# Mutations at the interface of a minibinder and an L,D-transpeptidase domain protein

Target sequence: MRITSSNSLLSNGRMYRCVLGKTGVLTKKFEGDGATPSGVFPLIRVLYRPDRMDFPETHLPVFALSPNDGWCDDPAHEDYNKPIKLPHDGSHERLWRDDNIYDIVVVLAYNTSPVIPFMGSAIFIHFAEPSFKSTRGCIALKDVDLLEILKTCSTKTNLHVMEF

Starting binder sequence: VSDMKEAIKEAKKLFKKGDNEKLPELFLELAKKFAEIAKEYGIDSDELVDEANKALLKVLKKPPSEKDEEEFEKLYNEALKKLLEKKKSQ

Predicted starting complex, target first:
Amino acid sequence: MRITSSNSLLSNGRMYRCVLGKTGVLTKKFEGDGATPSGVFPLIRVLYRPDRMDFPETHLPVFALSPNDGWCDDPAHEDYNKPIKLPHDGSHERLWRDDNIYDIVVVLAYNTSPVIPFMGSAIFIHFAEPSFKSTRGCIALKDVDLLEILKTCSTKTNLHVMEF
Amino acid sequence: VSDMKEAIKEAKKLFKKGDNEKLPELFLELAKKFAEIAKEYGIDSDELVDEANKALLKVLKKPPSEKDEEEFEKLYNEALKKLLEKKKSQ
């Protein structure tokens, strides 16, 4: 998979509309800069809303979200850029959202081994809002497009994000 | 930064100012140094870097002190000892 512009993703020879971080693509990313990181990122696993979605068709490992699932984005916390259970004493995202944008969450290997404090967190591929509003750093696609792309994704699949 | 004392001073200054843009560069530079040390001891680089980051973050969350380097070294050496003991039991 390859980000080819600020609004286009190439997968299996087909171009899909996407949106990126509101400040564009950066190589020297930091927490809260609103940017999508440049690089090559393995796809790790899919998280999904079992109350809203059927089990997604993919070769990636798939895990059901629970209402108490979170993701730590506190740049000085020992759990930074890791999945957590709520309640949690650090700053975090709640993955069980009221909207639909995290009905499917693809976890990327950005800042994971090792985790570097302040270098950015919670960079996912997920569903876009109907307006295709820019993200805070994630990659977002239309629901039907992301579900189609996932059918051919495995742990050998990489997302390529280049500066442009 | 080659000197851990200077690195702690710089990190604490940046942390107090909330300069979140420069902090990841400093932590990345330090991670490279600790990965080299991990290789020298034959222990897992990710584990040592994680422990060093935890130790540094604990020091950074306190007001500046002349004992900052000593406190970091104490925490780091305790973590290194545990990792070395873990390796011997494998």

The target was an L,D-transpeptidase catalytic domain-containing protein from Rhodospirillales, and the binder was a helical protein of 90 residues. The site lay on target loops, comprising a largely hydrophobic stretch from Ser113 to Met119 and neighbouring loops carrying Phe30 and Ala76. All structures and effects on binding described here were computational predictions, and none was measured. Each mutant was made from, and compared with, the best design so far, termed the incumbent.

## The surroundings of target Phe118

The first mutant combined F15W, L23F, L28E and L57F. Binder Phe15 had rested against target Ala76 and Phe118, while binder Leu23, Leu28 and Leu57 had met target Phe118, Ile116 and Ala76, respectively. Owing to these mutations, the predicted complex weakened greatly, and the starting design was retained. No reliable binding pose emerged. Three larger aromatic side chains may have crowded the interface, although their effects could not be separated.

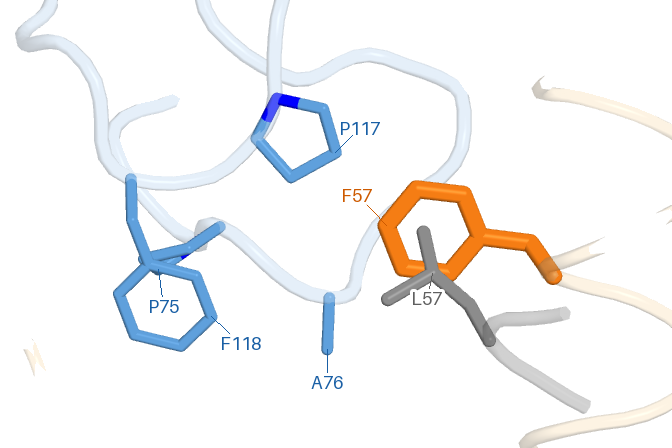
Binder L57F, with the old side chain in gray, the new one in orange, and target Pro75, Ala76, Pro117 and Phe118 in blue. Throughout, dashed lines are the polar contacts of just the one model drawn; only those that persist from model to model count as bonds in the text.

P24A replaced a proline in binder helix 2 that had touched target Phe30, Phe118 and Met119. Its effect on predicted binding was to improve it, and the mutant became the incumbent. Ala24 kept the contacts with target Phe118 and Met119. Elsewhere, binder Asn20 gained a hydrogen bond to the backbone of target Glu31, and binder Leu28 reached target Met119. Alanine is small and, unlike proline, has a backbone NH, so it may have let the helix settle more closely against the loops.

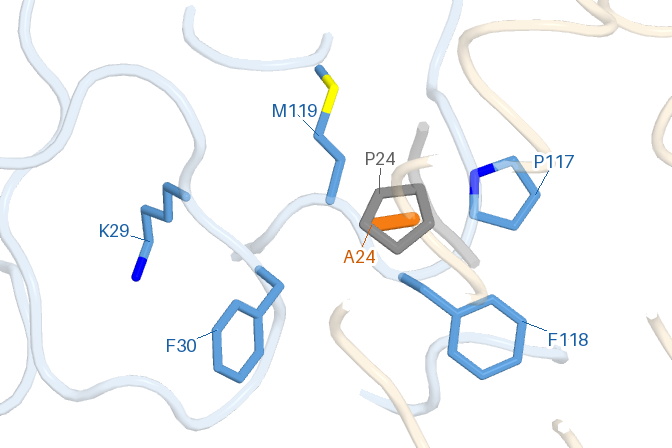
Binder P24A among target Lys29, Phe30, Pro117, Phe118 and Met119.

F15Y added a hydroxyl to the helix 1 ring that lay against target Ala76 and Phe118. With F15Y in place, computed binding stayed about level, and the mutation was not kept. Tyr15 touched the same two residues, suggesting that the ring did the packing and the hydroxyl was simply accommodated.

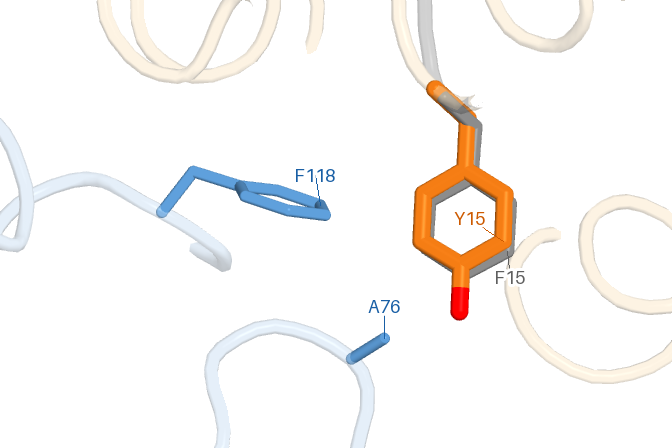
Binder F15Y beside target Ala76 and Phe118.

## Along the target loop from Ser113 to Met119

D50N removed a charge from binder helix 3, where Asp50 had only grazed target Pro114 and Val115. The mutation made predicted binding no appreciably different, and the incumbent stood. Asn50 remained just as peripheral, which probably explained why the charge mattered little.

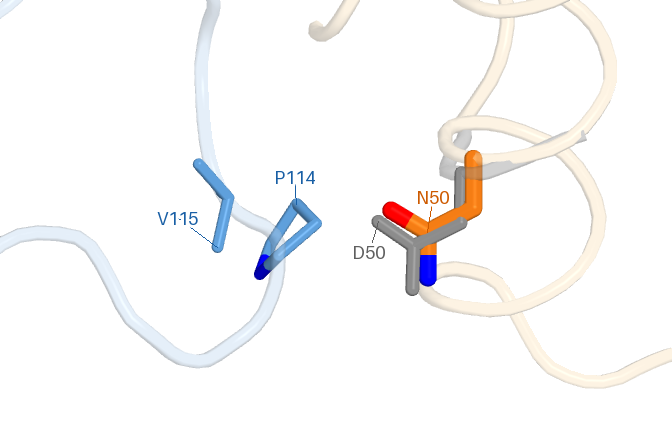
Binder D50N near target Pro114 and Val115.

E21Q, D46E, V49A and L60Q were introduced together. Binder Glu21 had contacted target Phe30, binder Asp46 target Ser113 and Pro114, and binder Val49 that same proline; Leu60 had no consistent partner. On this prediction, the set would make binding much weaker, and it was discarded. The binder could not be placed with confidence. Lengthening one side chain and shortening another may have spoiled the fit around target Pro114.

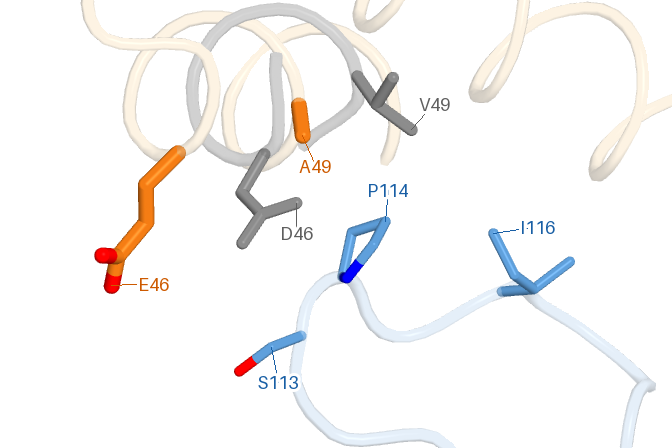
Binder D46E and V49A, overlaid on the earlier pose, with target Ser113, Pro114 and Ile116.

The next mutant carried E21I, F27L, L28F and N53L. Binder Glu21 had met target Phe30, binder Phe27 target Pro117 and Phe118, and binder Leu28 target Ile116 and Met119. Binder Asn53 had hydrogen-bonded to the backbone of target Val115 and leaned on Pro117. Owing to the four mutations, the modelled complex weakened sharply, and the incumbent remained. The pose was uncertain. Leucine cannot make asparagine's side-chain hydrogen bond, a plausible cost alongside the reshaped hydrophobic face of helix 2.

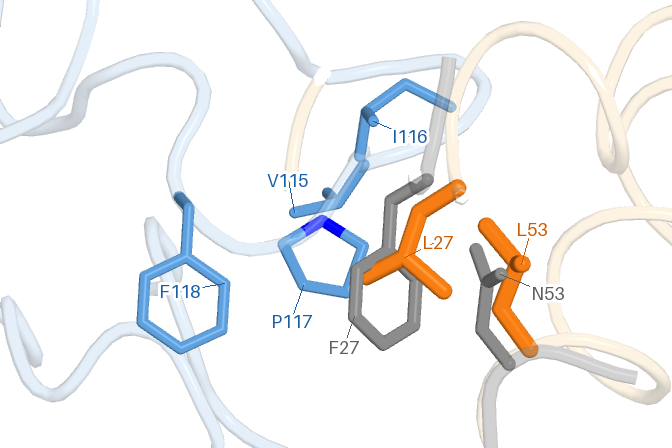
Binder F27L and N53L with target Val115, Ile116, Pro117 and Phe118.

F27Y altered only the binder ring that covered target Pro117 and Phe118. What this mutant did to predicted binding was reduce it, so Phe27 stayed. Tyr27 retained both contacts, and binder Leu60 gained one with target Phe118, so the contacts did not explain the decline. One possibility was that the hydroxyl became partly buried without a hydrogen-bonding partner.

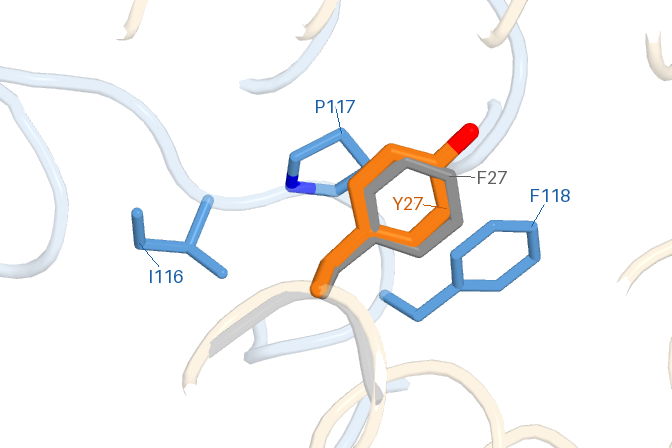
Binder F27Y beside target Ile116, Pro117 and Phe118.

## Binder helix 2 and its neighbours

E21W, L23G, L28A and D46A changed the binder residues that had touched, in turn, target Phe30, Phe118, Ile116 with Met119, and Ser113 with Pro114. With these in place, computed binding fell steeply, and none was carried forward. No dependable arrangement of the complex was found. Truncating two leucines probably removed useful hydrophobic surface, and the flexible glycine may also have loosened helix 2.

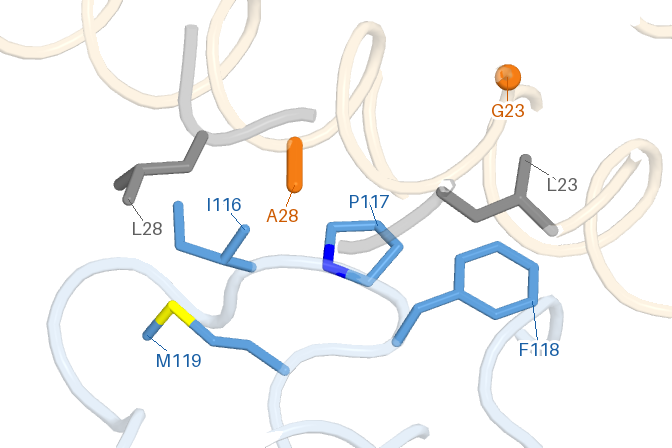
Binder L28A and L23G, overlaid on the earlier pose, with target Ile116, Pro117, Phe118 and Met119.

Another mutant combined E21P, F27Y, L57Q and K61L. Binder Glu21 had faced target Phe30, and binder Phe27 target Pro117 and Phe118. On helix 3, Leu57 had touched target Ala76 and Pro117, while Lys61 had lain against Ala76 and hydrogen-bonded to its backbone. The combination made predicted binding far weaker and was dropped. Its contacts could not be assigned reliably. F27Y had already been unfavorable alone, and a polar residue at 57 or the loss of the lysine's donor group may have added to the cost.

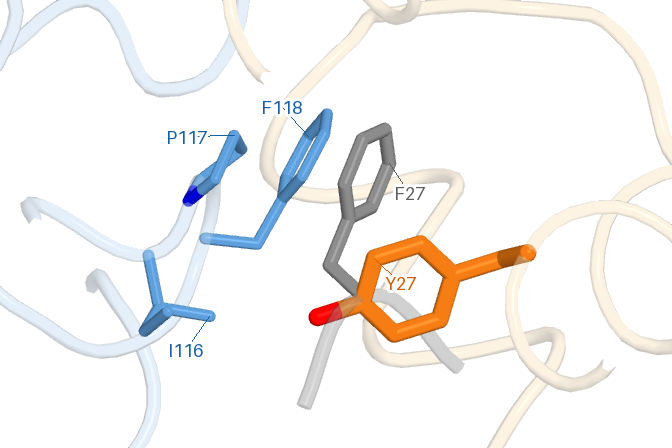
Binder F27Y, overlaid on the earlier pose, with target Ile116, Pro117 and Phe118.

E21P was then combined with F27N, L28T and L60V. Binder Glu21 had touched target Phe30, binder Phe27 and Leu28 had together covered target Ile116 to Met119, and binder Leu60 had lacked a stable contact. On this prediction, the mutations would make binding much weaker, leaving the incumbent in place. Pro21 still met target Phe30, but Asn27 retained only Pro117, Thr28 merely brushed Ile116 and Met119, and Val60 stayed unengaged. Binder Ala24 exchanged target Met119 for Phe30. Loss of the aromatic ring against target Phe118 was a likely contributor, though it was not isolated.

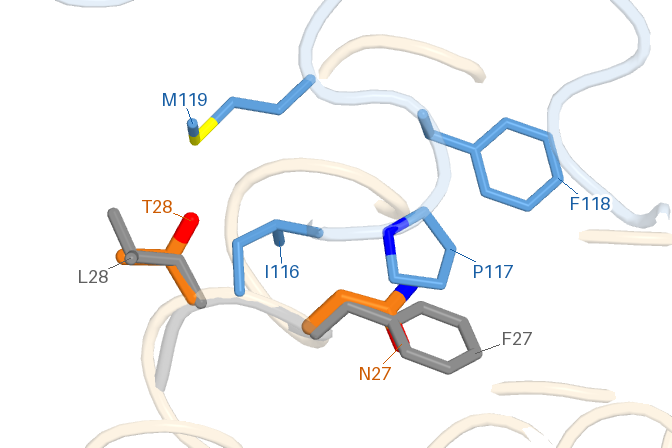
Binder F27N and L28T with target Ile116, Pro117, Phe118 and Met119.

## The rim near target Phe30, Ala76 and Pro114

N20F, L28P, D46G and L60Y were tested as a group. Binder Asn20 had hydrogen-bonded to the target Glu31 backbone and touched Phe118. Binder Leu28 had met target Ile116 and Met119, and binder Asp46 target Ser113 and Pro114, whereas Leu60 had no regular partner. Owing to this group, the predicted complex weakened severely, and the mutant was set aside. It had no well-defined pose. Phenylalanine could not supply the side-chain hydrogen bond, and proline and glycine may have destabilized their helices.

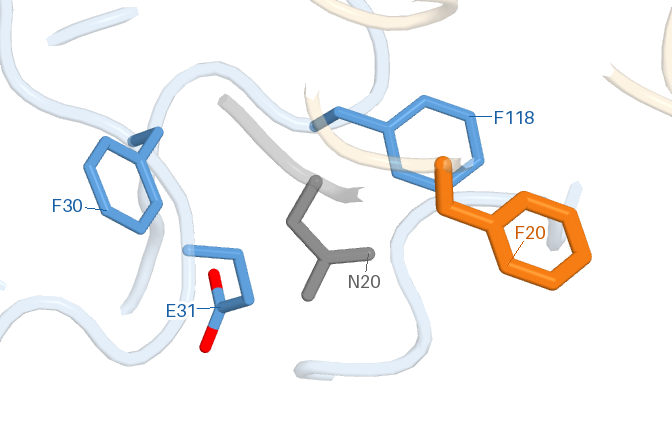
Binder N20F, overlaid on the earlier pose, with target Phe30, Glu31 and Phe118.

F15L, E21L, F27L and D46Y came next. Both binder phenylalanines had contacted target Phe118, with Phe15 also reaching target Ala76 and Phe27 target Pro117. Binder Glu21 had lain against target Phe30, and binder Asp46 against target Ser113 and Pro114. Relative to the incumbent, which was retained, the mutant greatly reduced modelled binding. Its placement was too uncertain to interpret. Removing two rings from around target Phe118 could have been responsible, as could the added bulk at position 46.

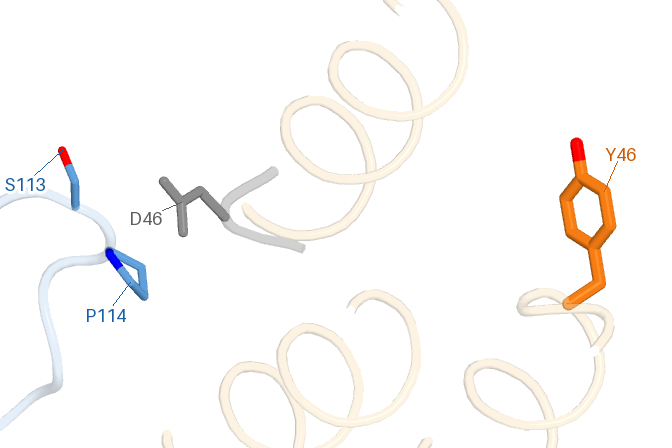
Binder D46Y, overlaid on the earlier pose, with target Ser113 and Pro114.

D3L, M4F, L23I and K61N spanned both ends of the binder's interface-bearing helices. Binder Asp3 and Met4 had made no persistent target contact, binder Leu23 had touched target Phe118, and binder Lys61 had both packed against and hydrogen-bonded to target Ala76. With these mutations in place, predicted binding fell markedly, and they were not adopted. Ile23 still touched Phe118, and Asn61 kept the backbone hydrogen bond but lost the packing; Leu3 and Phe4 remained unengaged. These modest changes did not readily explain so large a decline, which may have arisen partly within the binder's own fold.

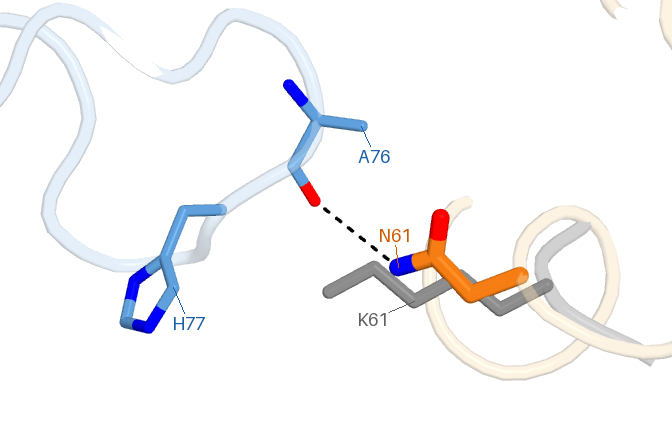
Binder K61N beside target Ala76 and His77.

## The binder face opposite target Phe30, Phe118 and Met119

L28E put a charge in place of the binder leucine that had rested on target Ile116 and Met119. It made computed binding essentially no different, and Leu28 was kept. Glu28 only skimmed those residues, implying that close packing here was dispensable. L28E was therefore unlikely to have been the sole cause of the first mutant's decline, although that mutant still had Pro24.

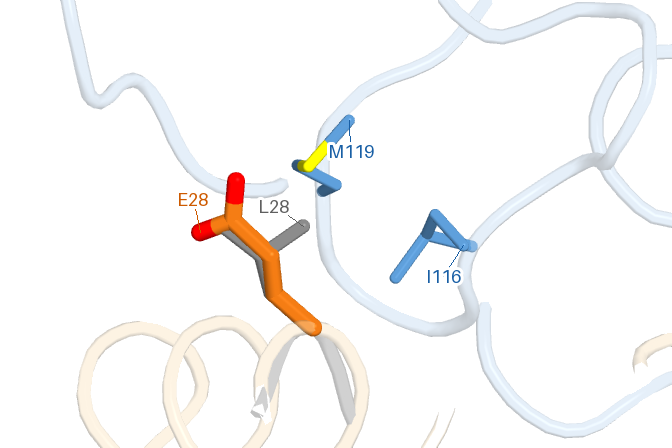
Binder L28E near target Ile116 and Met119.

A24V enlarged the binder alanine that had contacted target Phe118 and Met119. On this prediction, A24V would leave binding about the same, so Ala24 remained. Val24 kept both partners and added target Phe30, which binder Asn20 now also touched, while binder Asp46 lost target Ser113. The site appeared to have room for valine, with gains at one end perhaps offset at the other.

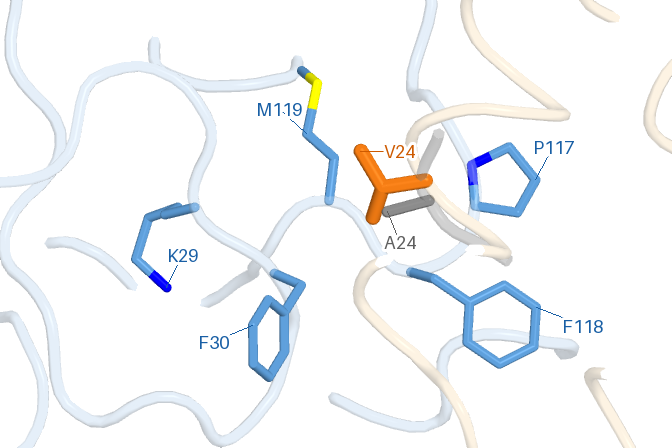
Binder A24V among target Lys29, Phe30, Pro117, Phe118 and Met119.

E21Q neutralized the binder glutamate that had lain against target Phe30. After this mutation, the predicted complex held together much as before, and the incumbent was unchanged. Gln21 made the same contact, which probably depended more on side-chain shape than on charge.

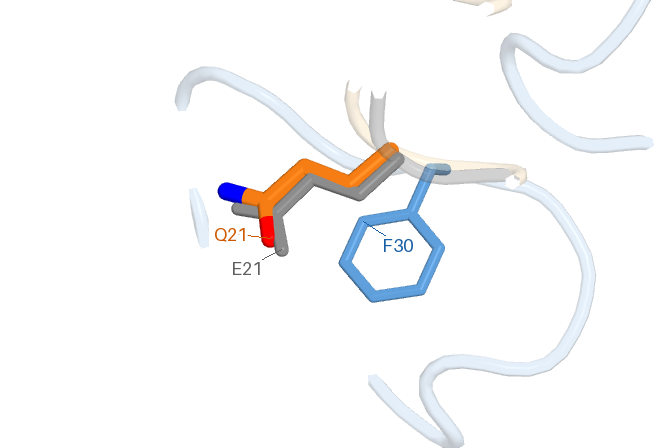
Binder E21Q beside target Phe30.

L23M substituted a flexible, unbranched side chain for the binder leucine that had touched target Phe118. What it did to computed binding was essentially nothing, and it was not retained. Met23 still met Phe118, although binder Leu57 lost contact with target Pro117. A hydrophobic residue of similar size apparently served equally well.

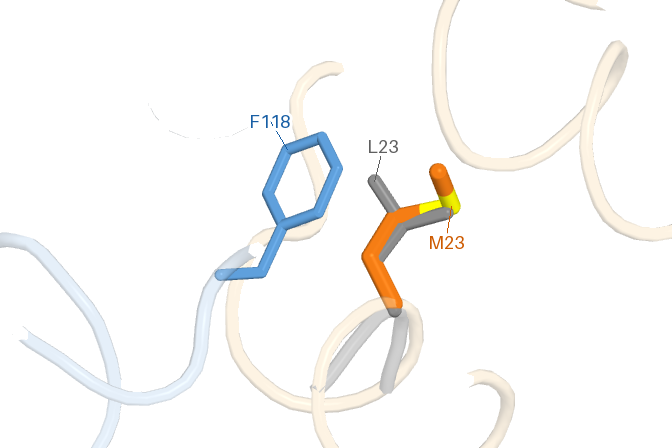
Binder L23M beside target Phe118.

F15Y and D50N were combined with Y76F and S89A. Binder Phe15 had contacted target Ala76 and Phe118, and binder Asp50 had grazed target Pro114 and Val115. Binder Tyr76 and Ser89, both in helix 4, had no consistent target contact. With all four in place, predicted binding rose, and this mutant became the incumbent. The mutated positions neither gained nor lost partners, but binder Leu60 now reached target Phe118. That contact had also appeared with the unfavorable F27Y, so it was not a sufficient explanation. Because F15Y and D50N had each been neutral alone, the gain may have come from helix 4 adjusting the fold or from the mutations acting jointly.

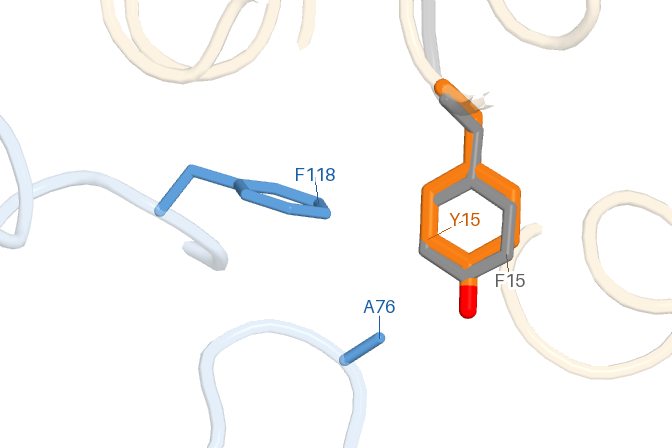
Binder F15Y with target Ala76 and Phe118.

## The interface as a whole

The best design carried F15Y, P24A, D50N, Y76F and S89A. It was predicted to bind far better than the starting design, and its interface was modelled with confidence.

Final binder sequence: VSDMKEAIKEAKKLYKKGDNEKLAELFLELAKKFAEIAKEYGIDSDELVNEANKALLKVLKKPPSEKDEEEFEKLFNEALKKLLEKKKAQ

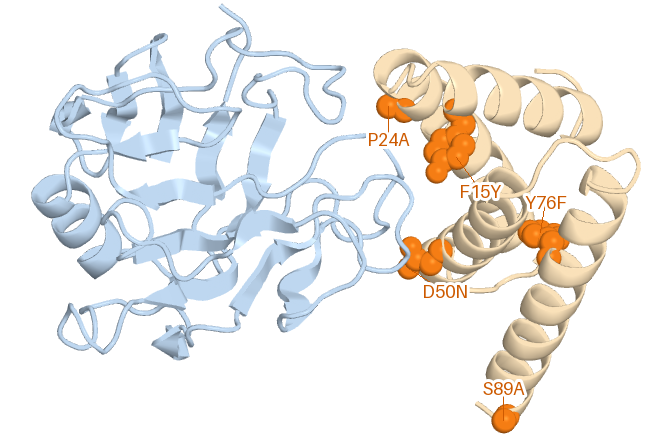
The final complex, with the target in pale blue, the binder in pale orange and the side chains that differ from the start as orange spheres.

The predictions favored a mostly hydrophobic cradle for target Pro117 and Phe118, formed by binder positions 15, 23, 24, 27, 57 and 60. Position 27 did best with phenylalanine, whereas position 15 accepted phenylalanine or tyrosine and position 23 leucine or methionine. At position 24, alanine was preferred to proline, and valine did about as well as alanine. Leucines remained at 57 and 60, although neither was varied alone.

Around this cradle, the favored design used binder Asn20, Asn53 and Lys61 to hydrogen-bond to the backbones of target Glu31, Val115 and Ala76, respectively, while binder Asp46 and Val49 covered target Pro114. These positions were changed only in groups, so their individual importance remained an inference. Binder positions 21, 28 and 50 each tolerated a change of charge. The predictions disfavored a hydroxyl on the ring at binder position 27, as well as combinations that stripped or crowded the cradle, removed side chains bonded to the target backbone, or introduced proline or glycine into the contacting helices.